# Reading an antibody interface with a DUF4140 protein, edit by edit

The target, a DUF4140 domain-containing protein from Actinomycetes (possibly a single domain of it): MNARRHRPALGIVELAVDPSDVDRETYPVRMRLTRPLTPYEVDGLAVSEPGLRSEGDAIVLPHARLDDVAREVDQWTARLERVQARAHELEGETWMADERRLAEQGRHGSHLRSQQVDDRGLH

The starting binder, an antibody Fv: VH: QVQLQESGPGLVKPSETLSLTCTVSGFSLSFYLWHWVRQAPGKGLEWLGVIFSSGKTYYNTPFTSRLTISVDTSKNQFSLKLSSVTAADTAVYYCAREDRAGIVHWGQGTLVTVSS VL: EIVLTQSPDFQSVTPKEKVTITCRASQSVSTNLHWYQQKPDQSPKLLIKHASTLVSGIPSRFSGSGSGTDFTLTINSLEAEDAATYYCQQESINPNTFGQGTKLEIK

Co-folded model of the target and the binder:
């Protein structure tokens, strides 16, 4: 299953609200994550959950209630795991395309320039 | 291209375990989401479960006690085991791959009949 | 669990007509709803993903719309090869679920 490196699993470690907001019918609910989102994960989340905002290691539901979000943490965790899996898939496709491009560049270019690093040129 | 092929016994006795293997060619199991879906004769599609490339699994609620989805990376295969089968488990079983969103690549399906 | 209810269950249609199939979710699935076509004795084929995104290679006469709980698949000028059963599927809430299907036949 793990032929390529997997990032640590996304999860929710904390729910937070501004105490001054709780008298309102709805208010922002902040979900702090087990780690920051990658750029691919940010993009994937925006597609599947367009009404929320991502902020590094947190996501914000701008119009929610704490009790409702707490009740649905398992479903939010599953949505995040799916976002992670889709991002992992896209990262793999991008990596393979870059590997093909670098191999083709090596065949067309002269031998090495002054570089001593791996010919793949990828991190 | 990605090809998926289901294999396993086409006849299973009641109370026994239905066991199927999906052999994947053209791509590694280290990516994507891998589904099992079934279809009873003349009926609609029924989602059974998914295994993520990370190994995480989710099962449809009626099957949580009877269903196991697993992976054998050395053979590039993933498998379904459904225990304690009855005639209601007679169906065409599909393995399939989800590409970012939606199930894009399907096996051809294999009929499994549960009968004495 | 999300129940997806399609309408109609069955429709007999004339070529070149516009066909509309609906899918209603028992609670919001946002835009995480997909449409599949299945012809007899064949595997399902993905047509539309995320409610409205046409999959590469699918004819432009197919389109999808909706968000939340109400979704529509439209075939703008039905062709004979479109006779099939159509399913909606949601991926917003585990477990994933399919609608019961809509069978289209040619008159």
């Amino acid at each position: 299953m793990n032929a390529r490196r997997h990032r640590p699993a996304l999860g929710i470690v904390e729910l937070a609200v501004d105490p001054s907001d709780v008298d309102r019918e709805t208010y922002p609910v902040r979900m702090r994550l087990t780690r920051p989102l990658t750029p691919y994960e940010v993009d994937g989340l925006a597609v599947s959950e367009p009404g929320l905002r991502s902020e590094g290691d947190a996501i914000v539901l701008p119009h929610a209630r704490l009790d409702d979000v707490a009740r649905e943490v398992d479903q939010w965790t599953a949505r995040l795991e799916r976002v992670q899996a889709r991002a992992h898939e896209l990262e793999g496709e991008t990596w393979m395309a870059d590997e093909r491009r670098l191999a083709e560049q090596g065949r067309h270019g002269s031998h090495l320039r002054s570089q001593q690093v791996d010919d793949r040129g990828l991190h | 291209q990605v090809q998926l092929q289901e294999s396993g016994p086409g006849l299973v006795k009641p109370s026994e375990t239905l066991s199927l293997t999906c052999t994947v060619s053209g791509f590694s199991l280290s990516f994507y989401l891998w589904h099992w879906v079934r279809q009873a004769p003349g009926k609609g599609l029924e989602w059974l479960g998914v295994i993520f490339s990370s190994g995480k699994t989710y099962y449809n609620t009626p099957f949580t006690s009877r269903l196991t989805i697993s992976v054998d990376t050395s053979k590039n295969q993933f498998s379904l085991k459904l225990s304690s089968v009855t005639a209601a488990d007679t169906a065409v079983y599909y393995c399939a791959r989800e590409d970012r969103a939606g199930i894009v690549h399907w096996g051809q399906g294999t009929l499994v009949t549960v009968s004495s | 669990e999300i129940v997806l209810t399609q309408s109609p269950d069955f429709q007999s249609v004339t070529p070149k007509e516009k066909v509309t199939i609906t899918c209603r979710a028992s609670q919001s699935v946002s835009t995480n709803l997909h449409w599949y076509q299945q012809k007899p004795d064949q595997s399902p084929k993905l047509l539309i993903k995320h409610a409205s995104t046409l999959v590469s290679g699918i004819p432009s006469r197919f389109s999808g719309s909706g968000s939340g709980t109400d979704f529509t698949l439209t075939i703008n000028s039905l062709e004979a090869e479109d006779a099939a059963t159509y399913y909606c599927q949601q991926e917003s809430i585990n477990p994933n679920t399919f609608g019961q299907g809509t069978k289209l036949e040619i008159k």

The site is mostly helical. Its main stretch runs from target Glu72 to Glu93 and presents basic Arg79, Arg82 and Arg86, acidic Glu81, Glu89 and Glu93, and small Ala78 and Ala85. Target Arg4, His6 and Val47 to Pro50 complete the surface. Numbering is sequential along each chain and follows no antibody scheme.

Every structure, gain, loss and tie described here is a computational estimate, not a measurement. Each candidate is made from the best design so far, called the parent, and compared with it.

## 1. Heavy-chain leucine 33 to phenylalanine

Changing heavy-chain leucine 33 to phenylalanine leaves a weaker predicted binder. In the parent, this CDR-H1 leucine rests against target Ala85, while the candidate cannot be placed reliably on the target. A rigid ring may be too bulky so close to the helix. Leucine stays.

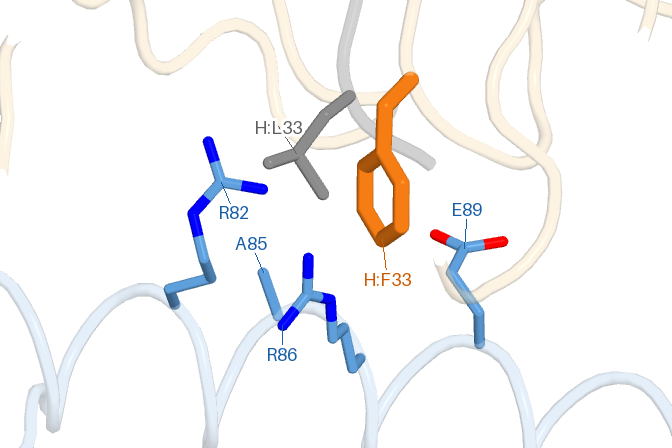
Heavy-chain leucine 33 to phenylalanine, with the old side chain in gray, the new one in orange, and target Arg82, Ala85, Arg86 and Glu89 in blue. Dashes in these pictures mark polar contacts in a single prediction; a bond that most other predictions lack is treated as absent in the text.

## 2. Light-chain glutamate 91 to glutamine

With light-chain glutamate 91 to glutamine, predicted binding goes down sharply. The CDR-L3 glutamate forms salt bridges with target Arg82 and Arg86, and no trustworthy pose emerges without it. Glutamine keeps nearly the same shape but is neutral, which points to the negative charge as the feature that matters. The edit is dropped.

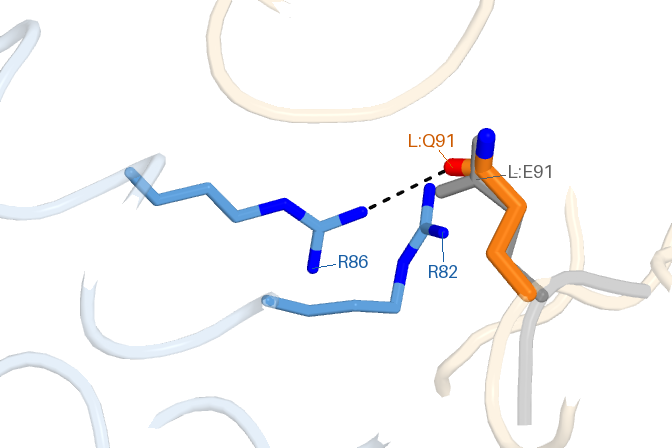
Light-chain glutamate 91 to glutamine, beside target Arg82 and Arg86.

## 3. Heavy-chain serine 54 to tryptophan and light-chain asparagine 94 to histidine

Against the parent, the candidate combining heavy-chain serine 54 to tryptophan with light-chain asparagine 94 to histidine ranks about equally for predicted binding. The CDR-H2 serine only grazes target His6, whereas tryptophan lies against His6, Glu81, Gln84 and Ala85. In CDR-L3, histidine keeps the asparagine's backbone hydrogen bond to target Gln75.

The pose shifts, and heavy-chain Lys56 gains a salt bridge to target Glu81. The added contacts do not explain the tie, a reminder that a larger footprint need not be a better one. Neither edit is kept.

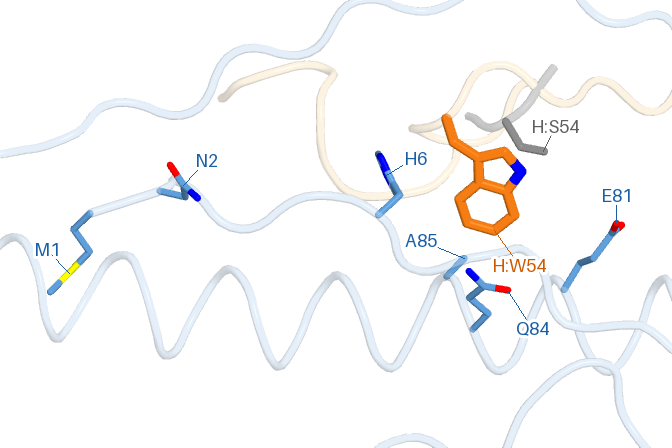
Heavy-chain serine 54 to tryptophan, among target residues including His6, Glu81, Gln84 and Ala85.

## 4. Heavy-chain aspartate 99 to tyrosine

Heavy-chain aspartate 99 to tyrosine seems to enhance predicted affinity. The CDR-H3 aspartate hardly reaches target Glu89, while tyrosine leans on target Glu93 and hydrogen bonds to it. The edit plausibly helps in two ways, removing a negative charge near two glutamates and supplying a donor long enough to reach one. This candidate becomes the parent.

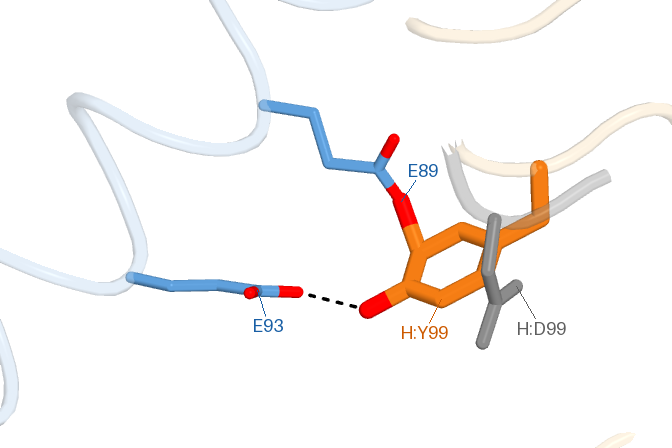
Heavy-chain aspartate 99 to tyrosine, with target Glu89 and Glu93.

## 5. Heavy-chain arginine 100 to glutamate

With heavy-chain arginine 100 to glutamate on the binder, computed affinity decreases relative to the parent. This CDR-H3 arginine makes backbone hydrogen bonds to target Arg86 and Glu89, touches Leu90 and forms a salt bridge with Glu93. Glutamate retains only the backbone bond to Arg86. The lost charge pair is a likely cause, and arginine stays.

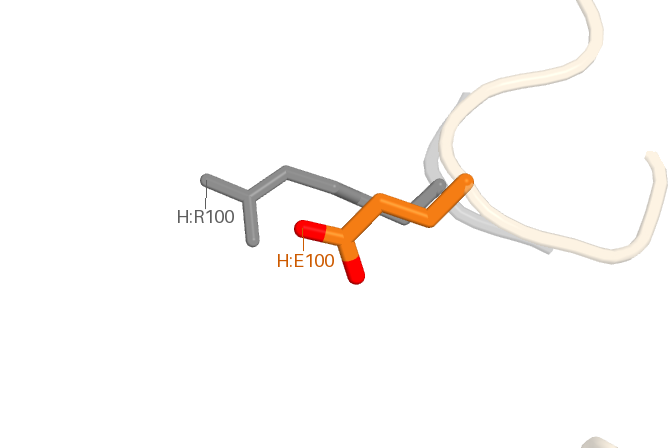
Heavy-chain arginine 100 to glutamate, with the old binder laid onto the new pose and no target residue near enough to draw.

## 6. Heavy-chain tyrosine 99 to aspartate and alanine 101 to threonine

The predicted verdict on heavy-chain tyrosine 99 to aspartate together with alanine 101 to threonine is strongly destabilizing for binding. In the parent's CDR-H3, Tyr99 engages target Glu93 and Ala101 just brushes target Arg86. The candidate has no dependable pose.

Restoring aspartate undoes the gain of candidate 4, and the branched threonine may add crowding, but this comparison cannot divide the loss between them. Both edits are discarded.

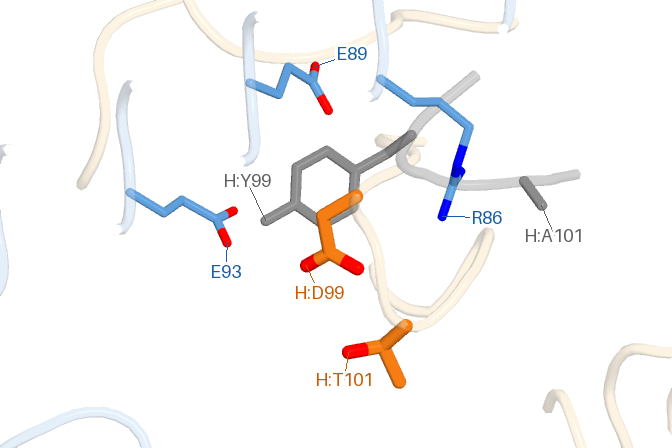
Heavy-chain tyrosine 99 to aspartate and alanine 101 to threonine, with target Arg86, Glu89 and Glu93.

## 7. Heavy-chain arginine 100 to tyrosine

Heavy-chain arginine 100 to tyrosine leaves a binder predicted to be far weaker. The arginine's salt bridge to target Glu93 and contact with Leu90 give way to an uncertain placement. Neutral tyrosine fares worse than glutamate does, so beyond the missing positive charge, the ring may fit poorly here. The parent stands.

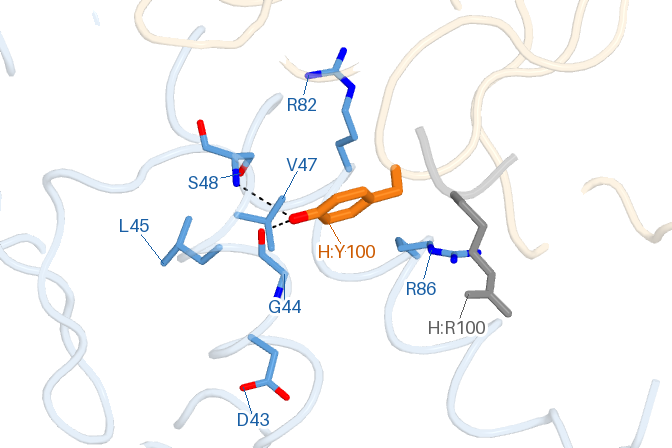
Heavy-chain arginine 100 to tyrosine, with target residues including Val47, Ser48, Arg82 and Arg86.

## 8. Light-chain glutamate 91 to histidine

On changing light-chain glutamate 91 to histidine, modelled binding falls steeply. Glutamate lies against target Arg82 and pairs with both Arg82 and Arg86, whereas the histidine candidate finds no convincing pose. Histidine, like glutamine, offers these arginines no negative charge, strengthening the inference that they need an acidic partner. Glutamate stays.

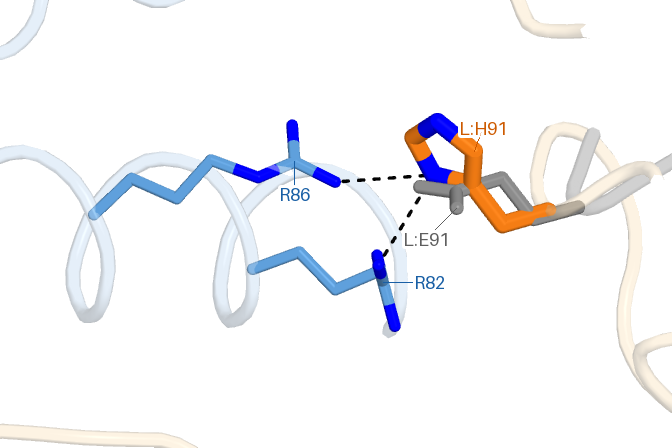
Light-chain glutamate 91 to histidine, beside target Arg82 and Arg86.

## 9. Heavy-chain phenylalanine 52 to glutamine

Compared with the parent, heavy-chain phenylalanine 52 to glutamine ranks lower for predicted binding. The CDR-H2 ring sits against target Glu81 and Arg82. With glutamine the binder adopts a different pose, in which the new residue hydrogen bonds to target Glu99 and touches both it and Leu102.

Charged side chains have nonpolar stems, and a ring covering them probably helps to hold the original pose. Phenylalanine is retained.

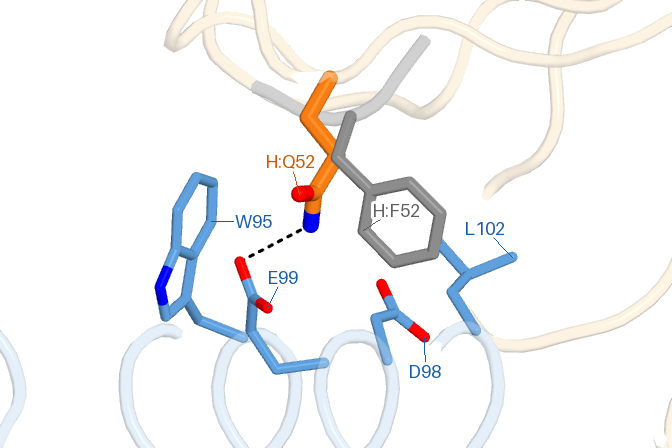
Heavy-chain phenylalanine 52 to glutamine, with the old binder laid onto the new pose beside target Trp95, Asp98, Glu99 and Leu102.

## 10. Light-chain isoleucine 93 to histidine and asparagine 96 to phenylalanine

Together, light-chain isoleucine 93 to histidine and asparagine 96 to phenylalanine appear to enhance computed affinity. Both lie in CDR-L3. Histidine keeps the isoleucine's contact with target Gln75 and adds a hydrogen bond to Arg79. Phenylalanine settles against target Arg82, which asparagine only skims. Elsewhere, heavy-chain Arg100 loses its backbone bond to target Glu89.

The new hydrogen bond, the ring against an arginine, or both could account for the gain, since neither edit is tested alone. Both pass into the new parent.

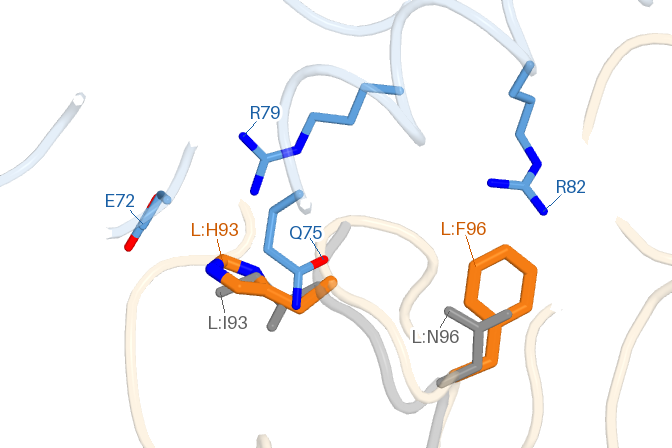
Light-chain isoleucine 93 to histidine and asparagine 96 to phenylalanine, with target Glu72, Gln75, Arg79 and Arg82.

## 11. Heavy-chain tyrosine 58 to tryptophan

In the candidate carrying heavy-chain tyrosine 58 to tryptophan, expected affinity decreases relative to the parent. Either CDR-H2 residue covers target Ala78 and hydrogen bonds to Glu81, and heavy-chain Lys56 even gains a contact with that glutamate. The contacts do not explain this loss. Tyrosine stays.

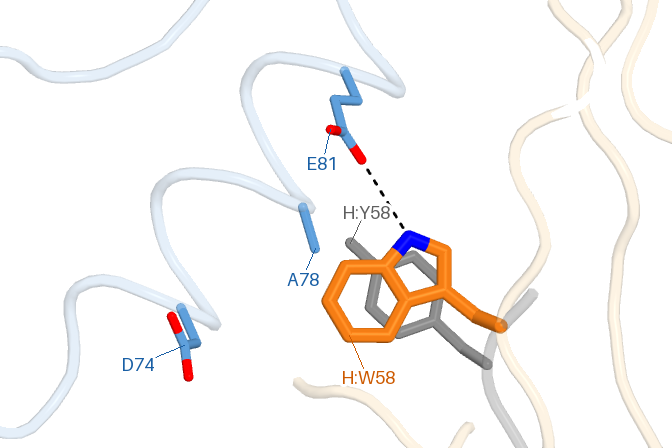
Heavy-chain tyrosine 58 to tryptophan, with target Asp74, Ala78 and Glu81.

## 12. Heavy-chain arginine 100 to aspartate

Heavy-chain arginine 100 to aspartate is predicted to be destabilizing for binding. The backbone hydrogen bond to target Arg86 survives, but the Leu90 contact and Glu93 salt bridge disappear. A short acid can supply the same backbone, yet apparently cannot replace the arginine's reach and charge. The edit is dropped.

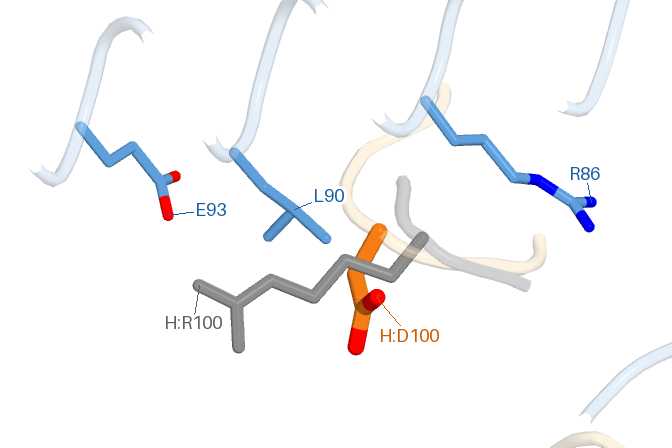
Heavy-chain arginine 100 to aspartate, with target Arg86, Leu90 and Glu93.

## 13. Heavy-chain tyrosine 58 to arginine

Heavy-chain tyrosine 58 to arginine leaves a much weaker predicted binder. Tyrosine rests on target Ala78 and bonds to Glu81, while the arginine candidate cannot be positioned with confidence. A nearby acid is evidently no guarantee that arginine will suit. Given the tryptophan result too, the position seems to prefer tyrosine's particular ring size and hydroxyl placement. The parent is unchanged.

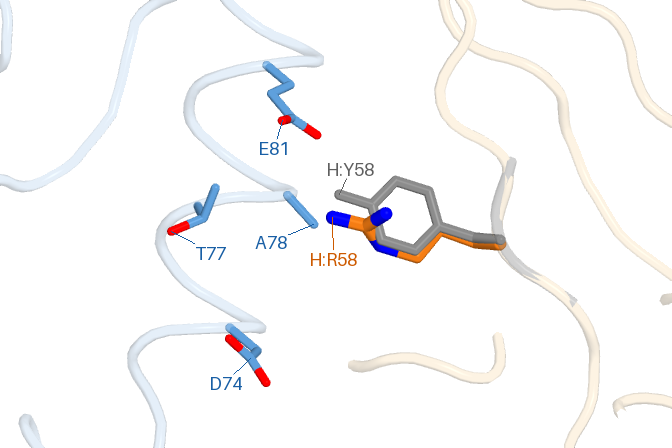
Heavy-chain tyrosine 58 to arginine, with the candidate laid onto the parent's pose beside target Asp74, Thr77, Ala78 and Glu81.

## 14. Heavy-chain arginine 97 to phenylalanine

With heavy-chain arginine 97 to phenylalanine, computed binding goes down a long way. In the parent, this CDR-H3 arginine forms a salt bridge with target Glu89, whereas phenylalanine makes no consistent target contact. The pose shifts, taking heavy-chain Leu33 off target Ala85 and heavy-chain Tyr99 off target Glu89. The arginine may therefore help to seat its neighbors as well, and it is kept.

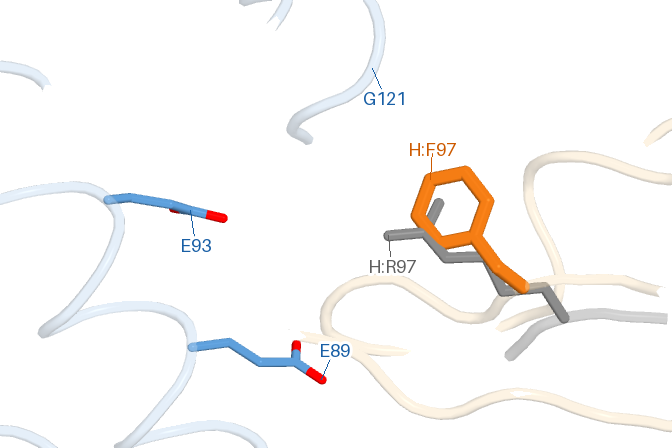
Heavy-chain arginine 97 to phenylalanine, with target Glu89, Glu93 and Gly121.

## 15. Heavy-chain arginine 100 to glutamate on the current parent

Benchmarked against a parent that now has light-chain His93 and Phe96, heavy-chain arginine 100 to glutamate again ranks lower for predicted binding. It preserves the backbone bond to target Arg86 and gives up the contacts with Leu90 and Glu93. The preference for arginine thus holds in both backgrounds, and the edit is set aside.

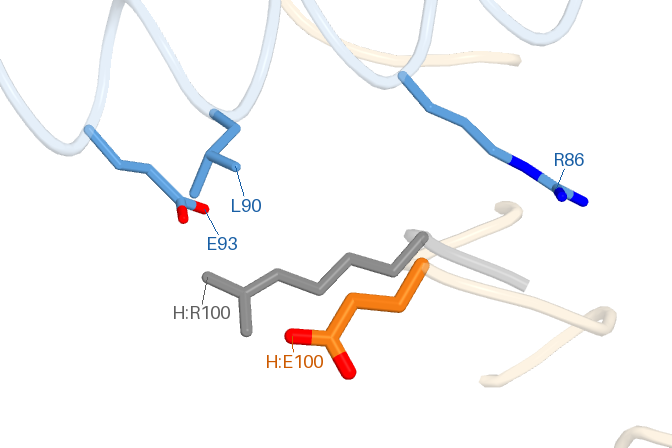
Heavy-chain arginine 100 to glutamate, with target Arg86, Leu90 and Glu93.

## 16. Heavy-chain tyrosine 32 to glycine

Heavy-chain tyrosine 32 to glycine seems to raise modelled affinity. The CDR-H1 tyrosine presses on target Glu89, which glycine scarcely reaches. Meanwhile, heavy-chain Leu33 gains contact with target Arg86, and heavy-chain Lys56 with target Glu81. Removing the ring, or freeing the backbone, may let surrounding residues settle more closely on the helix. This candidate becomes the parent.

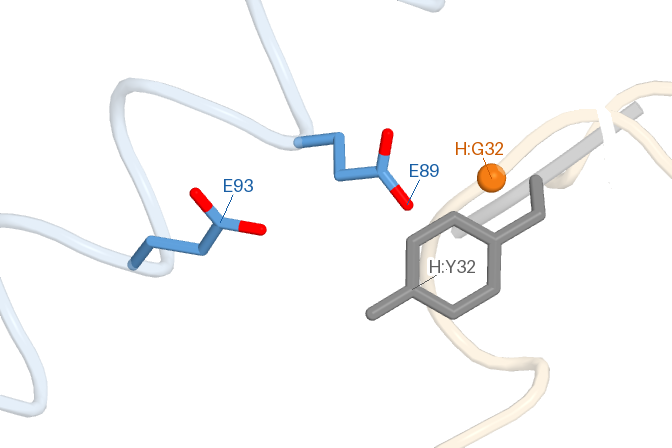
Heavy-chain tyrosine 32 to glycine, with target Glu89 and Glu93.

## 17. Heavy-chain tyrosine 99 to arginine

With heavy-chain tyrosine 99 to arginine on the binder, predicted affinity roughly matches the parent's. Tyrosine lies against target Glu89 and Glu93 and hydrogen bonds to the latter. Arginine instead forms a salt bridge with target Glu93, which heavy-chain Phe27 now also touches. These look like comparable ways to engage the acidic patch, and tyrosine stays.

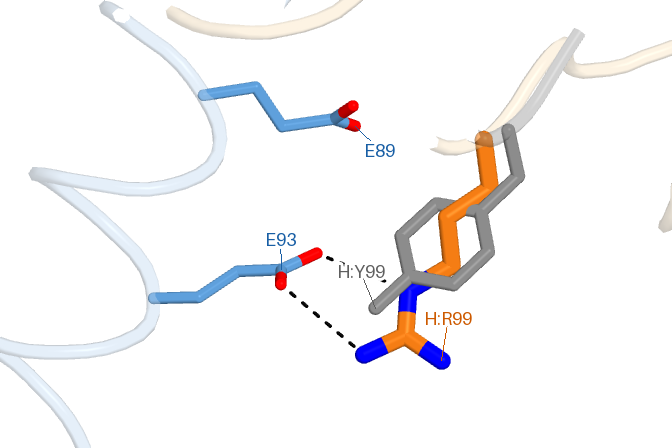
Heavy-chain tyrosine 99 to arginine, with target Glu89 and Glu93.

## The resulting design and what the target wants

The best design overall is candidate 16, predicted to bind far better than the start and modelled with a confident interface. It carries heavy-chain tyrosine 32 to glycine and aspartate 99 to tyrosine, plus light-chain isoleucine 93 to histidine and asparagine 96 to phenylalanine.

Its sequence: VH: QVQLQESGPGLVKPSETLSLTCTVSGFSLSFGLWHWVRQAPGKGLEWLGVIFSSGKTYYNTPFTSRLTISVDTSKNQFSLKLSSVTAADTAVYYCAREYRAGIVHWGQGTLVTVSS VL: EIVLTQSPDFQSVTPKEKVTITCRASQSVSTNLHWYQQKPDQSPKLLIKHASTLVSGIPSRFSGSGSGTDFTLTINSLEAEDAATYYCQQESHNPFTFGQGTKLEIK

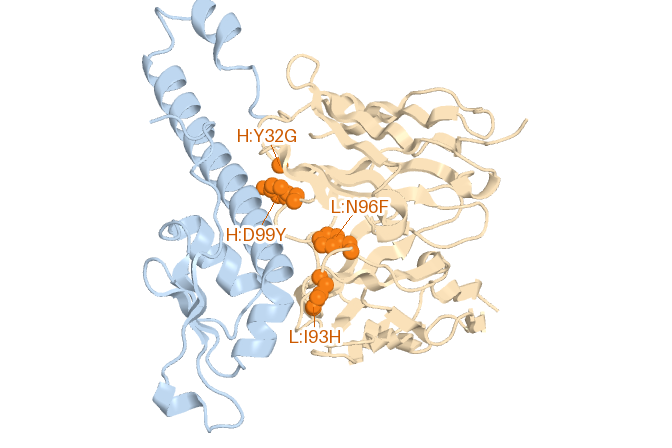
The whole final complex, with the target in pale blue, the binder in pale orange and the side chains that differ from the start as orange spheres.

The predictions favor a binder that complements the charges along the helix. Target Arg82 and Arg86 are met by acids, light-chain Glu91 and heavy-chain Glu98, although only the former is tested by edits. Target Glu89 and Glu93 favor arginines at heavy-chain 97 and 100, and a long hydrogen-bond donor, tyrosine or arginine, at heavy-chain 99.

Around those charges, the predictions favor well-sized packing groups: heavy-chain Leu33 over target Ala85, heavy-chain Phe52 across target Glu81 and Arg82, and heavy-chain Tyr58 at target Ala78 and Glu81. Glycine is preferred to tyrosine at heavy-chain 32. Light-chain His93 and Phe96 are favored as a pair, ending up against target Gln75 and Arg82, while the neighboring light-chain backbone hydrogen bonds to target Gln75 and Arg79.

The changes to avoid, by these predictions, are neutralizing light-chain 91, placing acids at heavy-chain 99 or 100, trading either CDR-H3 arginine for a ring, enlarging heavy-chain 33 or 58, and replacing the rings at heavy-chain 52 or 58 with flexible polar side chains.